Designing an antibody against a bacterial XRE family transcriptional regulator

A surface crowded with charges poses a chemical problem: a binder must displace water from those charges and offer something in return. This site, on a bacterial XRE family transcriptional regulator, mixes arginines, lysines and acidic residues with a few nonpolar side chains across helices and loops. The binder is an antibody Fv, and numbering runs sequentially along each chain shown.

Target sequence: MPKKPPDSPILDARYWKLMKRVAANIKRVRSERRLTQEDMLSLGFERRWFQRIESGTYSVSLPTLDRLARAFKVDVSEFFHP

Starting antibody: VH: EVKLLESGPGLVQPSQTLSLTCTVSGFSLDSYQVSWVRQPPGKGLEWIAAILIIGILRYNSALKSRLSINRDTSKSQVFLKMNSLQTEDTAIYFCTRPTSQRQQYYWGPGTMVTVSS VL: DIQMTQSPPSLSASLGDKVTITCQASQDISDHIAWYQQKPGKAPRQLIRYASYLALGTPSRFSGSGSGRDFSFSISNVASEDIASYYCLQFTPVETFGAGTKLEIK

Predicted complex (target, then binder):
């Protein structure tokens, strides 16, 4: 029988290093558009929630990354640059 | 293919209003902000104003009382107006798209504006 | 707006020298600084972004460092093609250029 995948994600140091990279890229993309975190409200992102997203200590979902990509009009790959 | 082209009056008299147009191609004004930067002859660069992707306006605070910026996204044009011109407003005026995530920057060739009687 | 105090206003260097230009921000700007090169009669070219990252096509003899309020830009092994004016730019989020540094080769 195929091995059942785990029911929950692996949230280890490797994962949180990835989240810090994603958060840094989100900040970069926002900063290049000269938007403040508060300005993100106009794109549908509440201030406190968006601050958590950019903190690097929040596990951002792929649907949320897709929303950000749509709002910034970039490909989602922009959030994964090394 | 990203291009920006400034157009303006060339010569303007003191106290009058400067009107500049930046015509863009190769990108949408809905996707990238456009900024104005000027450079007086023999002097440094001065950031003037920008219009951001969602229509937010940013102004150099020292010039803000004399400036307005707007755009027509359907015509791919950004407009800058500066009233109460003085001789120190003589400069080359550039429109720019600031650096993107692709590490490219785009500047128009600039348009010279001379404020003189 | 945030002021950027750039020093020196001009530099004279010999080929092969290392030169350093500084910018001080009037308040904390984190790493939100870029460095531009402008040759006479040309539009500015971005060399360094986010304090220390080379823009595409920037030779490795260019470098930047700093965080917060104090920033440095250096050219090692200065070459004749480096004759230009250099500007820092802060972007948090309203933009301010430094006054510029004119580099000449003696």

All structures and outcomes here are computed predictions that no experiment has checked. Each candidate is made from the best design so far, called the working design, and compared with it.

Q: What does heavy-chain Ile53Leu, in CDR-H2, do?

A: It is predicted to boost binding. Isoleucine only grazes target Arg33, Leu35 and Ala71, whereas leucine settles against Arg33, perhaps because branching farther from the backbone gives a better fit. Heavy-chain Arg102 also comes to lie against target Glu32 and Arg33, despite sharing the latter's charge. Heavy-chain Ser31 loses contact with target Lys73, and heavy-chain Arg58 loses its hydrogen bond to the target Arg34 backbone. Leu53 is carried forward.

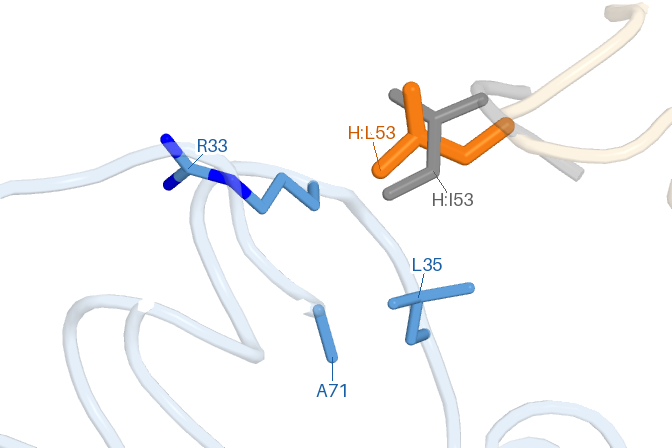
Heavy-chain Ile53Leu, with the old side chain in gray, the new one in orange, and target Arg33, Leu35 and Ala71 in blue. The close-ups each come from a single predicted structure, whose polar contacts are dashed; the text follows the consensus of the predictions, so the two can differ.

Q: How does heavy-chain Thr99Gly, in CDR-H3, fare?

A: Predicted binding is reduced. Threonine has no steady target contact, and glycine only brushes target Glu32. Elsewhere, a hydrogen bond to Glu32 is lost from heavy-chain Gln33 and gained from heavy-chain Gln101, while heavy-chain Arg102 leaves that glutamate. Glycine may loosen a loop that positions other residues.

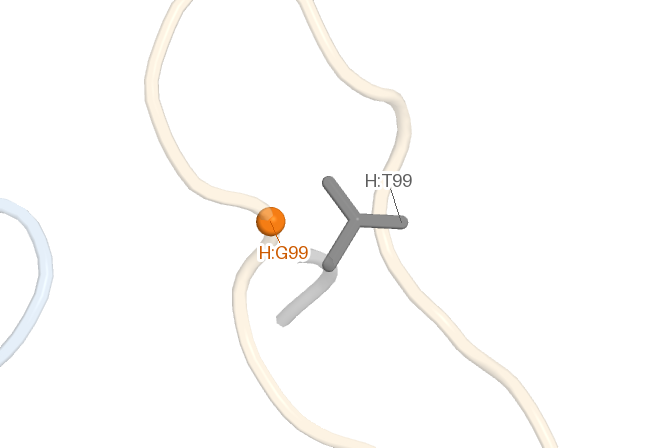
Heavy-chain Thr99Gly, with the old binder laid onto the new pose and no target residue near enough to draw.

Q: What comes of heavy-chain Gln33Ile/Ser100Thr, in CDR-H1 and CDR-H3?

A: This candidate scores below the working design. Isoleucine rests against target Arg33 and Arg34, but its side chain cannot replace glutamine's hydrogen bond to the target Glu32 backbone. Thr100 skims target Glu32 and Arg33, where serine has no lasting contact, and heavy-chain Arg102 shifts from those residues to target His81. The missing hydrogen bond may matter, but this pair cannot assign the cost to either mutation.

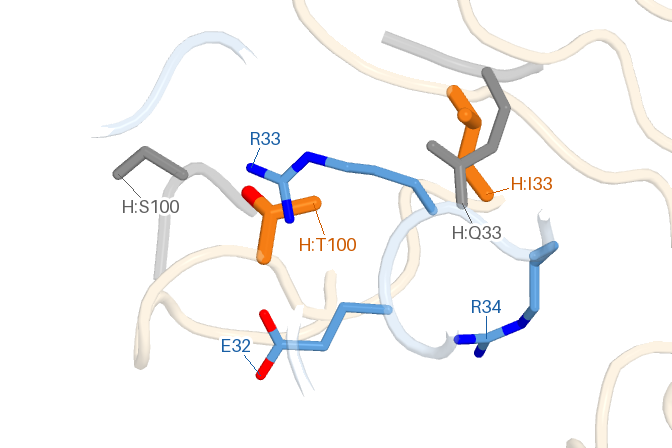
Heavy-chain Gln33Ile/Ser100Thr with target Glu32, Arg33 and Arg34.

Q: What about heavy-chain Ser100Thr alone?

A: It is predicted to diminish binding. Threonine adds a methyl group but makes only faint contact with target Glu32. Heavy-chain Gln33 gains contact with target Arg33, while heavy-chain Arg102 again leaves Glu32 and Arg33, apparently a poor exchange in this design.

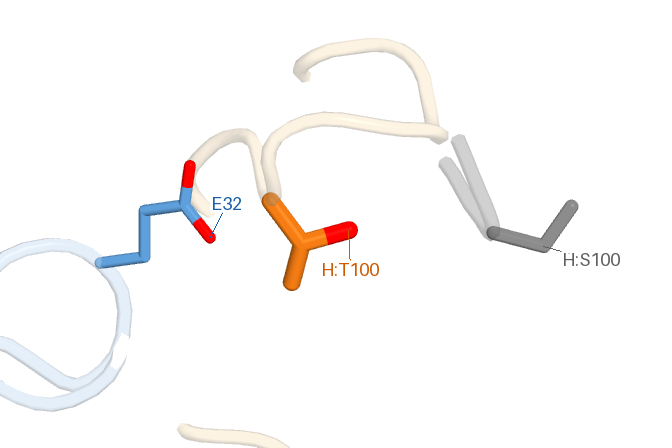
Heavy-chain Ser100Thr beside target Glu32, with the old binder laid onto the new pose.

Q: How does heavy-chain Leu52Phe/light-chain Phe91Leu, in CDR-H2 and CDR-L3, compare?

A: Predicted binding is greatly reduced. In the working design, both original side chains lie against target Arg34. With the aromatic and aliphatic groups swapped, the antibody cannot be placed reliably on the target, so its new contacts are unknown. The fit around Arg34 may depend on shape, though either mutation could be responsible.

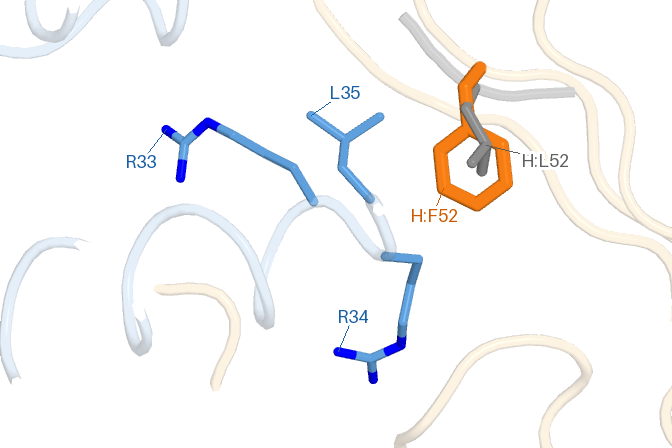
Heavy-chain Leu52Phe, laid onto the working design's pose, with target Arg33, Arg34 and Leu35.

Q: What is the effect of heavy-chain Ile56Leu, in CDR-H2?

A: The candidate scores below the working design. Both isomers touch target Asp39, and the only contact lost is between heavy-chain Ile54 and target Ser42. The contacts do not clearly explain the result.

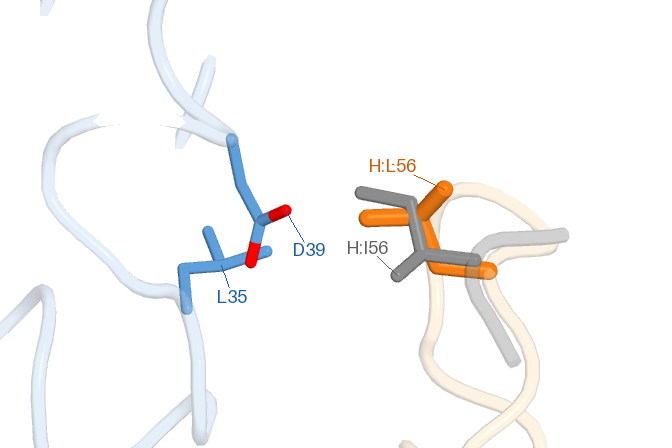
Heavy-chain Ile56Leu with target Leu35 and Asp39.

Q: What happens with light-chain Arg49Ser/Phe91Asn, in the framework and CDR-L3?

A: The pair is predicted to diminish binding sharply. It removes the arginine that forms a salt bridge with target Glu32 and the ring that lies against target Arg34. Small, neutral polar side chains probably replace neither, but no trustworthy pose emerges and the effects cannot be separated.

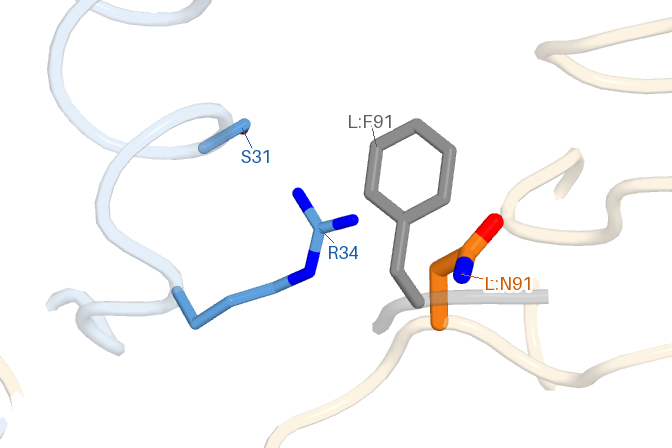
Light-chain Phe91Asn with target Ser31 and Arg34.

Q: What does light-chain Phe91Gly do by itself?

A: Predicted binding is greatly reduced. Glycine leaves no side chain to meet target Arg34, and the antibody's placement becomes uncertain. This candidate isolates position 91 and suggests that the ring is an important support. Aromatic rings generally suit arginine, offering a broad face to its hydrocarbon stem or flat, charged tip.

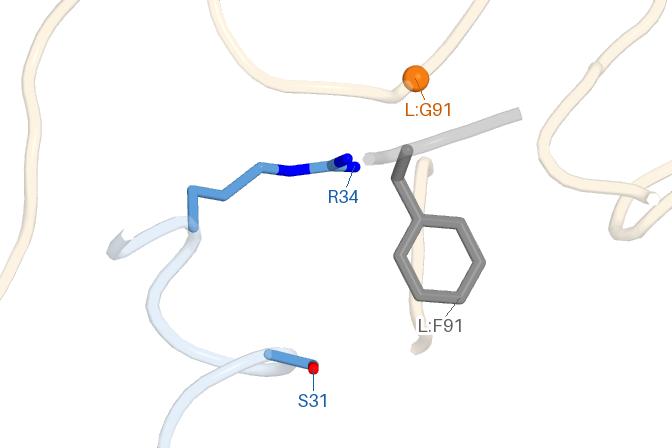
Light-chain Phe91Gly with target Ser31 and Arg34.

Q: How does heavy-chain Arg102Lys, in CDR-H3, fare?

A: It scores far below the working design. Arginine lies against target Glu32 and Arg33, while the lysine candidate yields no dependable pose. Both side chains are positive, so arginine's reach or flat guanidinium group may be what counts here.

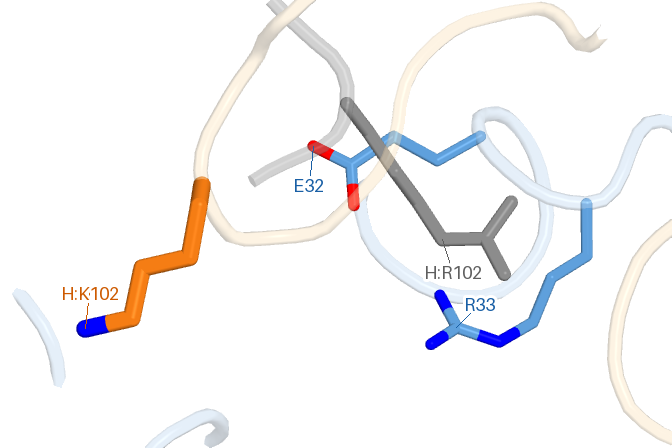
Heavy-chain Arg102Lys, laid onto the working design's pose, with target Glu32 and Arg33.

Q: What comes of heavy-chain Ile54Tyr/light-chain Ser30Asp, in CDR-H2 and CDR-L1?

A: Predicted binding is improved. Isoleucine touches target Ser42 and Leu43. The longer tyrosine keeps Leu43, reaches target Ala71 and Lys73, and hydrogen-bonds to the Ala71 backbone. On the light chain, a glancing serine contact with target Lys27 becomes a salt bridge from aspartate. Heavy-chain Leu53 also gains target Lys73, and heavy-chain Arg102 moves away from the like charge of target Arg33.

Both mutations make chemical sense, as tyrosine pairs nonpolar surface with a polar tip and aspartate supplies an opposite charge. Neither is tested alone, and they enter the working design together.

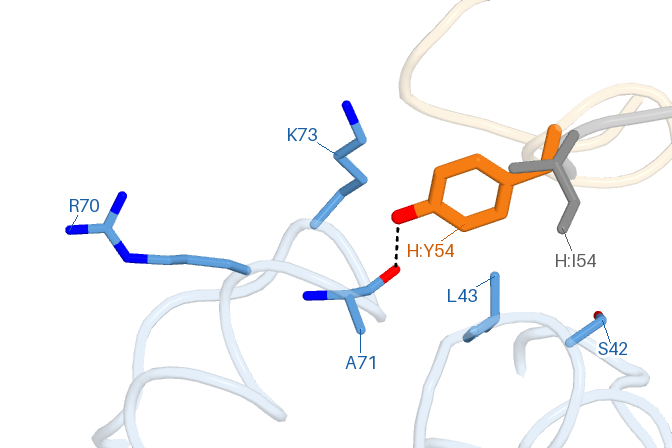
Heavy-chain Ile54Tyr with target Ser42, Leu43, Arg70, Ala71 and Lys73.

Q: What is the effect of light-chain Phe91His?

A: It is predicted to diminish binding greatly. Histidine still meets target Arg34, although heavy-chain Tyr54 no longer rests against target Ala71. That small change hardly explains so large a drop. Possibly the smaller, more polar ring is a poorer partner for arginine.

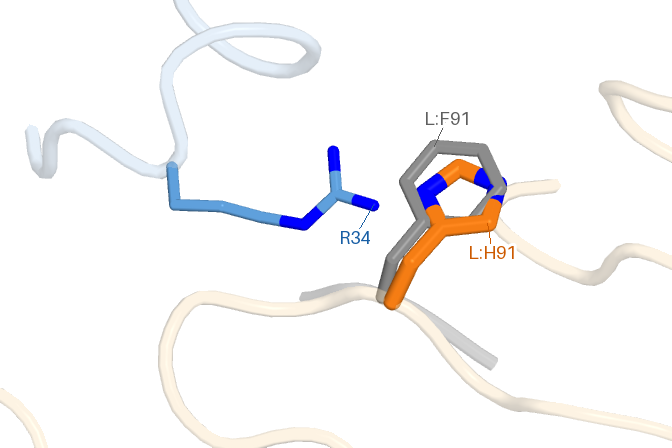
Light-chain Phe91His with target Arg34.

Q: How does heavy-chain Arg58Lys, in CDR-H2, compare?

A: Predicted binding is essentially unchanged. Lysine preserves the salt bridge to target Asp39, and light-chain Pro93 adds contact with target Leu35. Positive charge seems sufficient here, in contrast to heavy-chain position 102. The working design keeps arginine.

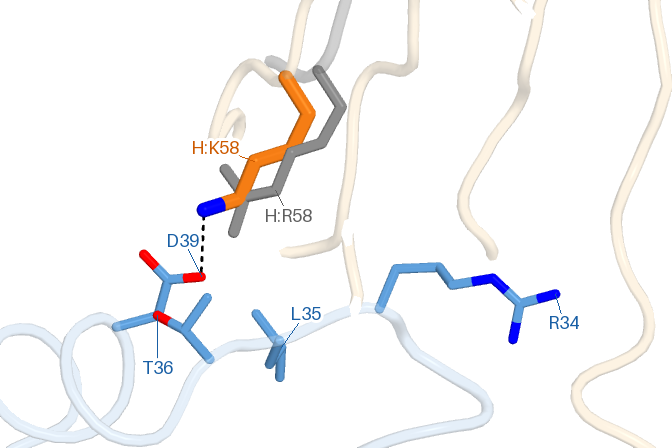
Heavy-chain Arg58Lys with target Arg34, Leu35, Thr36 and Asp39.

Q: What happens with heavy-chain Leu52Asp/Leu53Gln, in CDR-H2?

A: This candidate scores far below the working design. Leu52 lies against target Arg34, and Leu53 against target Arg33, Phe72 and Lys73, but their replacements give no reliable pose. An acid near arginines might look attractive, yet these positions may need nonpolar surface to cover the long stems of charged residues. Each mutation's share of the loss is unknown.

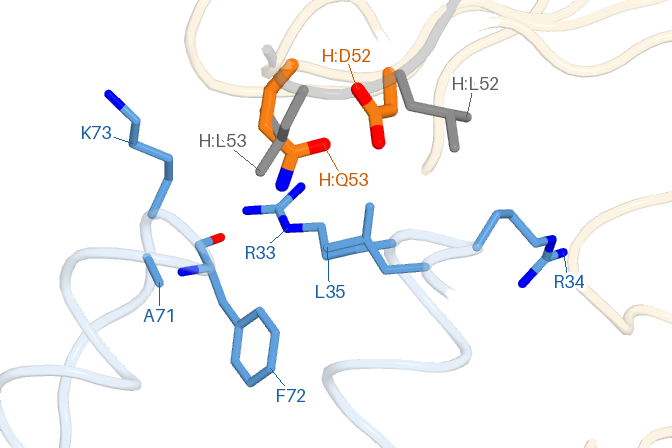
Heavy-chain Leu52Asp/Leu53Gln, laid onto the working design's pose, with target Arg33, Arg34, Leu35, Ala71, Phe72 and Lys73.

Q: What does heavy-chain Ser100Thr do in the current working design?

A: Here it is predicted to boost binding. Serine has no steady contact, and threonine only brushes target Glu32 and Arg33. However, neighbouring heavy-chain Gln101 gains a backbone hydrogen bond to target Glu32 and contacts with target Val74 and Glu78, while heavy-chain Tyr105 loses a hydrogen bond to target Arg34.

The benefit is probably indirect, through the shape of the loop. The same mutation reduces predicted binding without heavy-chain Tyr54 and light-chain Asp30, so its effect depends on the surrounding design. Thr100 is carried forward.

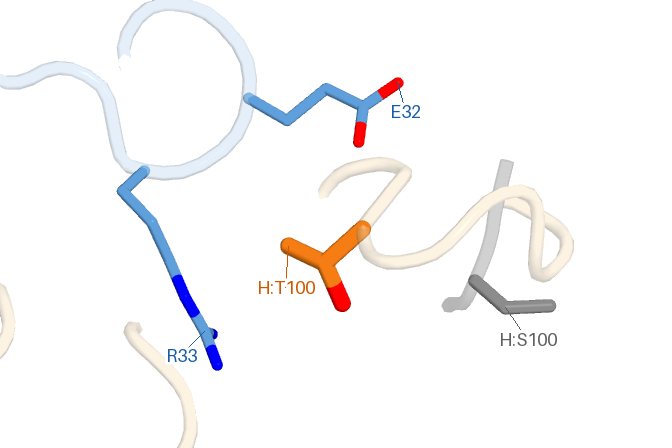
Heavy-chain Ser100Thr with target Glu32 and Arg33.

Q: How does heavy-chain Thr100Ser/light-chain Phe91Trp fare?

A: Predicted binding is reduced. Tryptophan keeps the contact with target Arg34 and reaches target Ser31, but light-chain His32 loses its hydrogen bond to that serine. Ser100 gives up threonine's faint contacts, and heavy-chain Gln101 leaves target Val74. Hydrogen bonds form from heavy-chain Tyr105 to target Arg34 and from light-chain Tyr50 to target Glu32. Because the pair undoes a favorable mutation, the loss cannot be pinned on tryptophan.

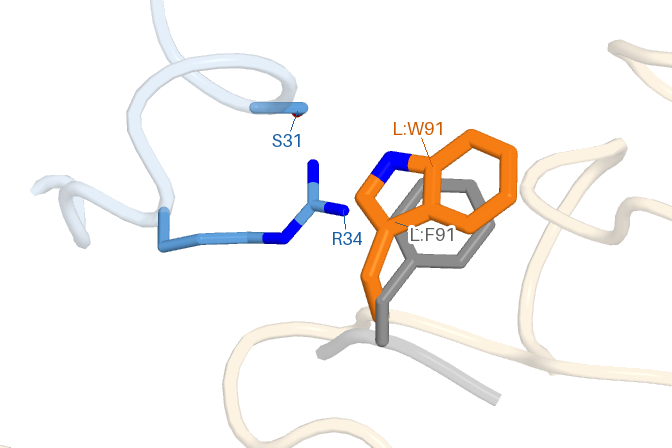
Light-chain Phe91Trp with target Ser31 and Arg34.

The best design overall carries heavy-chain Ile53Leu/Ile54Tyr/Ser100Thr and light-chain Ser30Asp. Its predicted binding is greatly improved over the start, with moderate confidence in the modelled interface.

Final antibody: VH: EVKLLESGPGLVQPSQTLSLTCTVSGFSLDSYQVSWVRQPPGKGLEWIAAILLYGILRYNSALKSRLSINRDTSKSQVFLKMNSLQTEDTAIYFCTRPTTQRQQYYWGPGTMVTVSS VL: DIQMTQSPPSLSASLGDKVTITCQASQDIDDHIAWYQQKPGKAPRQLIRYASYLALGTPSRFSGSGSGRDFSFSISNVASEDIASYYCLQFTPVETFGAGTKLEIK

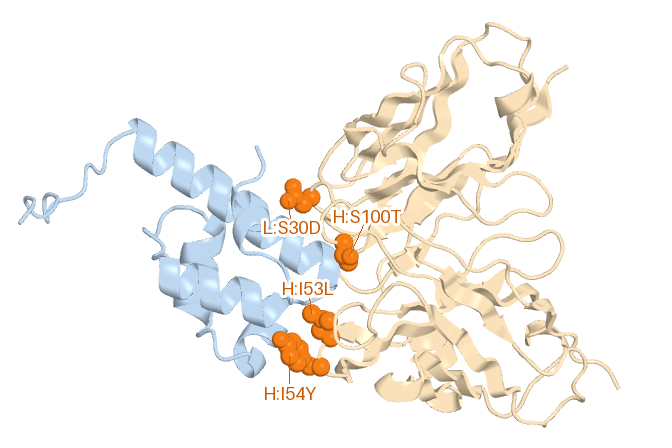
The whole final complex, with the target in pale blue, the antibody in pale orange, and side chains that differ from the start as orange spheres.

The predictions favor a binder that surrounds target Arg34 with nonpolar surface and an opposite charge, supplied by heavy-chain Leu52 and light-chain Phe91, Pro93 and Glu95. Nearby, they favor leucine at heavy-chain 53 against target Arg33, Phe72 and Lys73. Tyrosine at heavy-chain 54, reaching the target Ala71 backbone, is favored jointly with aspartate at light-chain 30, facing target Lys27. Arginine or lysine at heavy-chain 58 can pair with target Asp39, while heavy-chain Gln33 and Gln101 hydrogen-bond to target Glu32.

The predictions argue against small or polar residues at light-chain 91. On the heavy chain, they disfavor making 52 and 53 polar together, leucine at 56, glycine at 99 and lysine at 102. Threonine at heavy-chain 100 is favored only once the tyrosine and aspartate are present, so a rejected loop mutation can merit another try after the interface changes.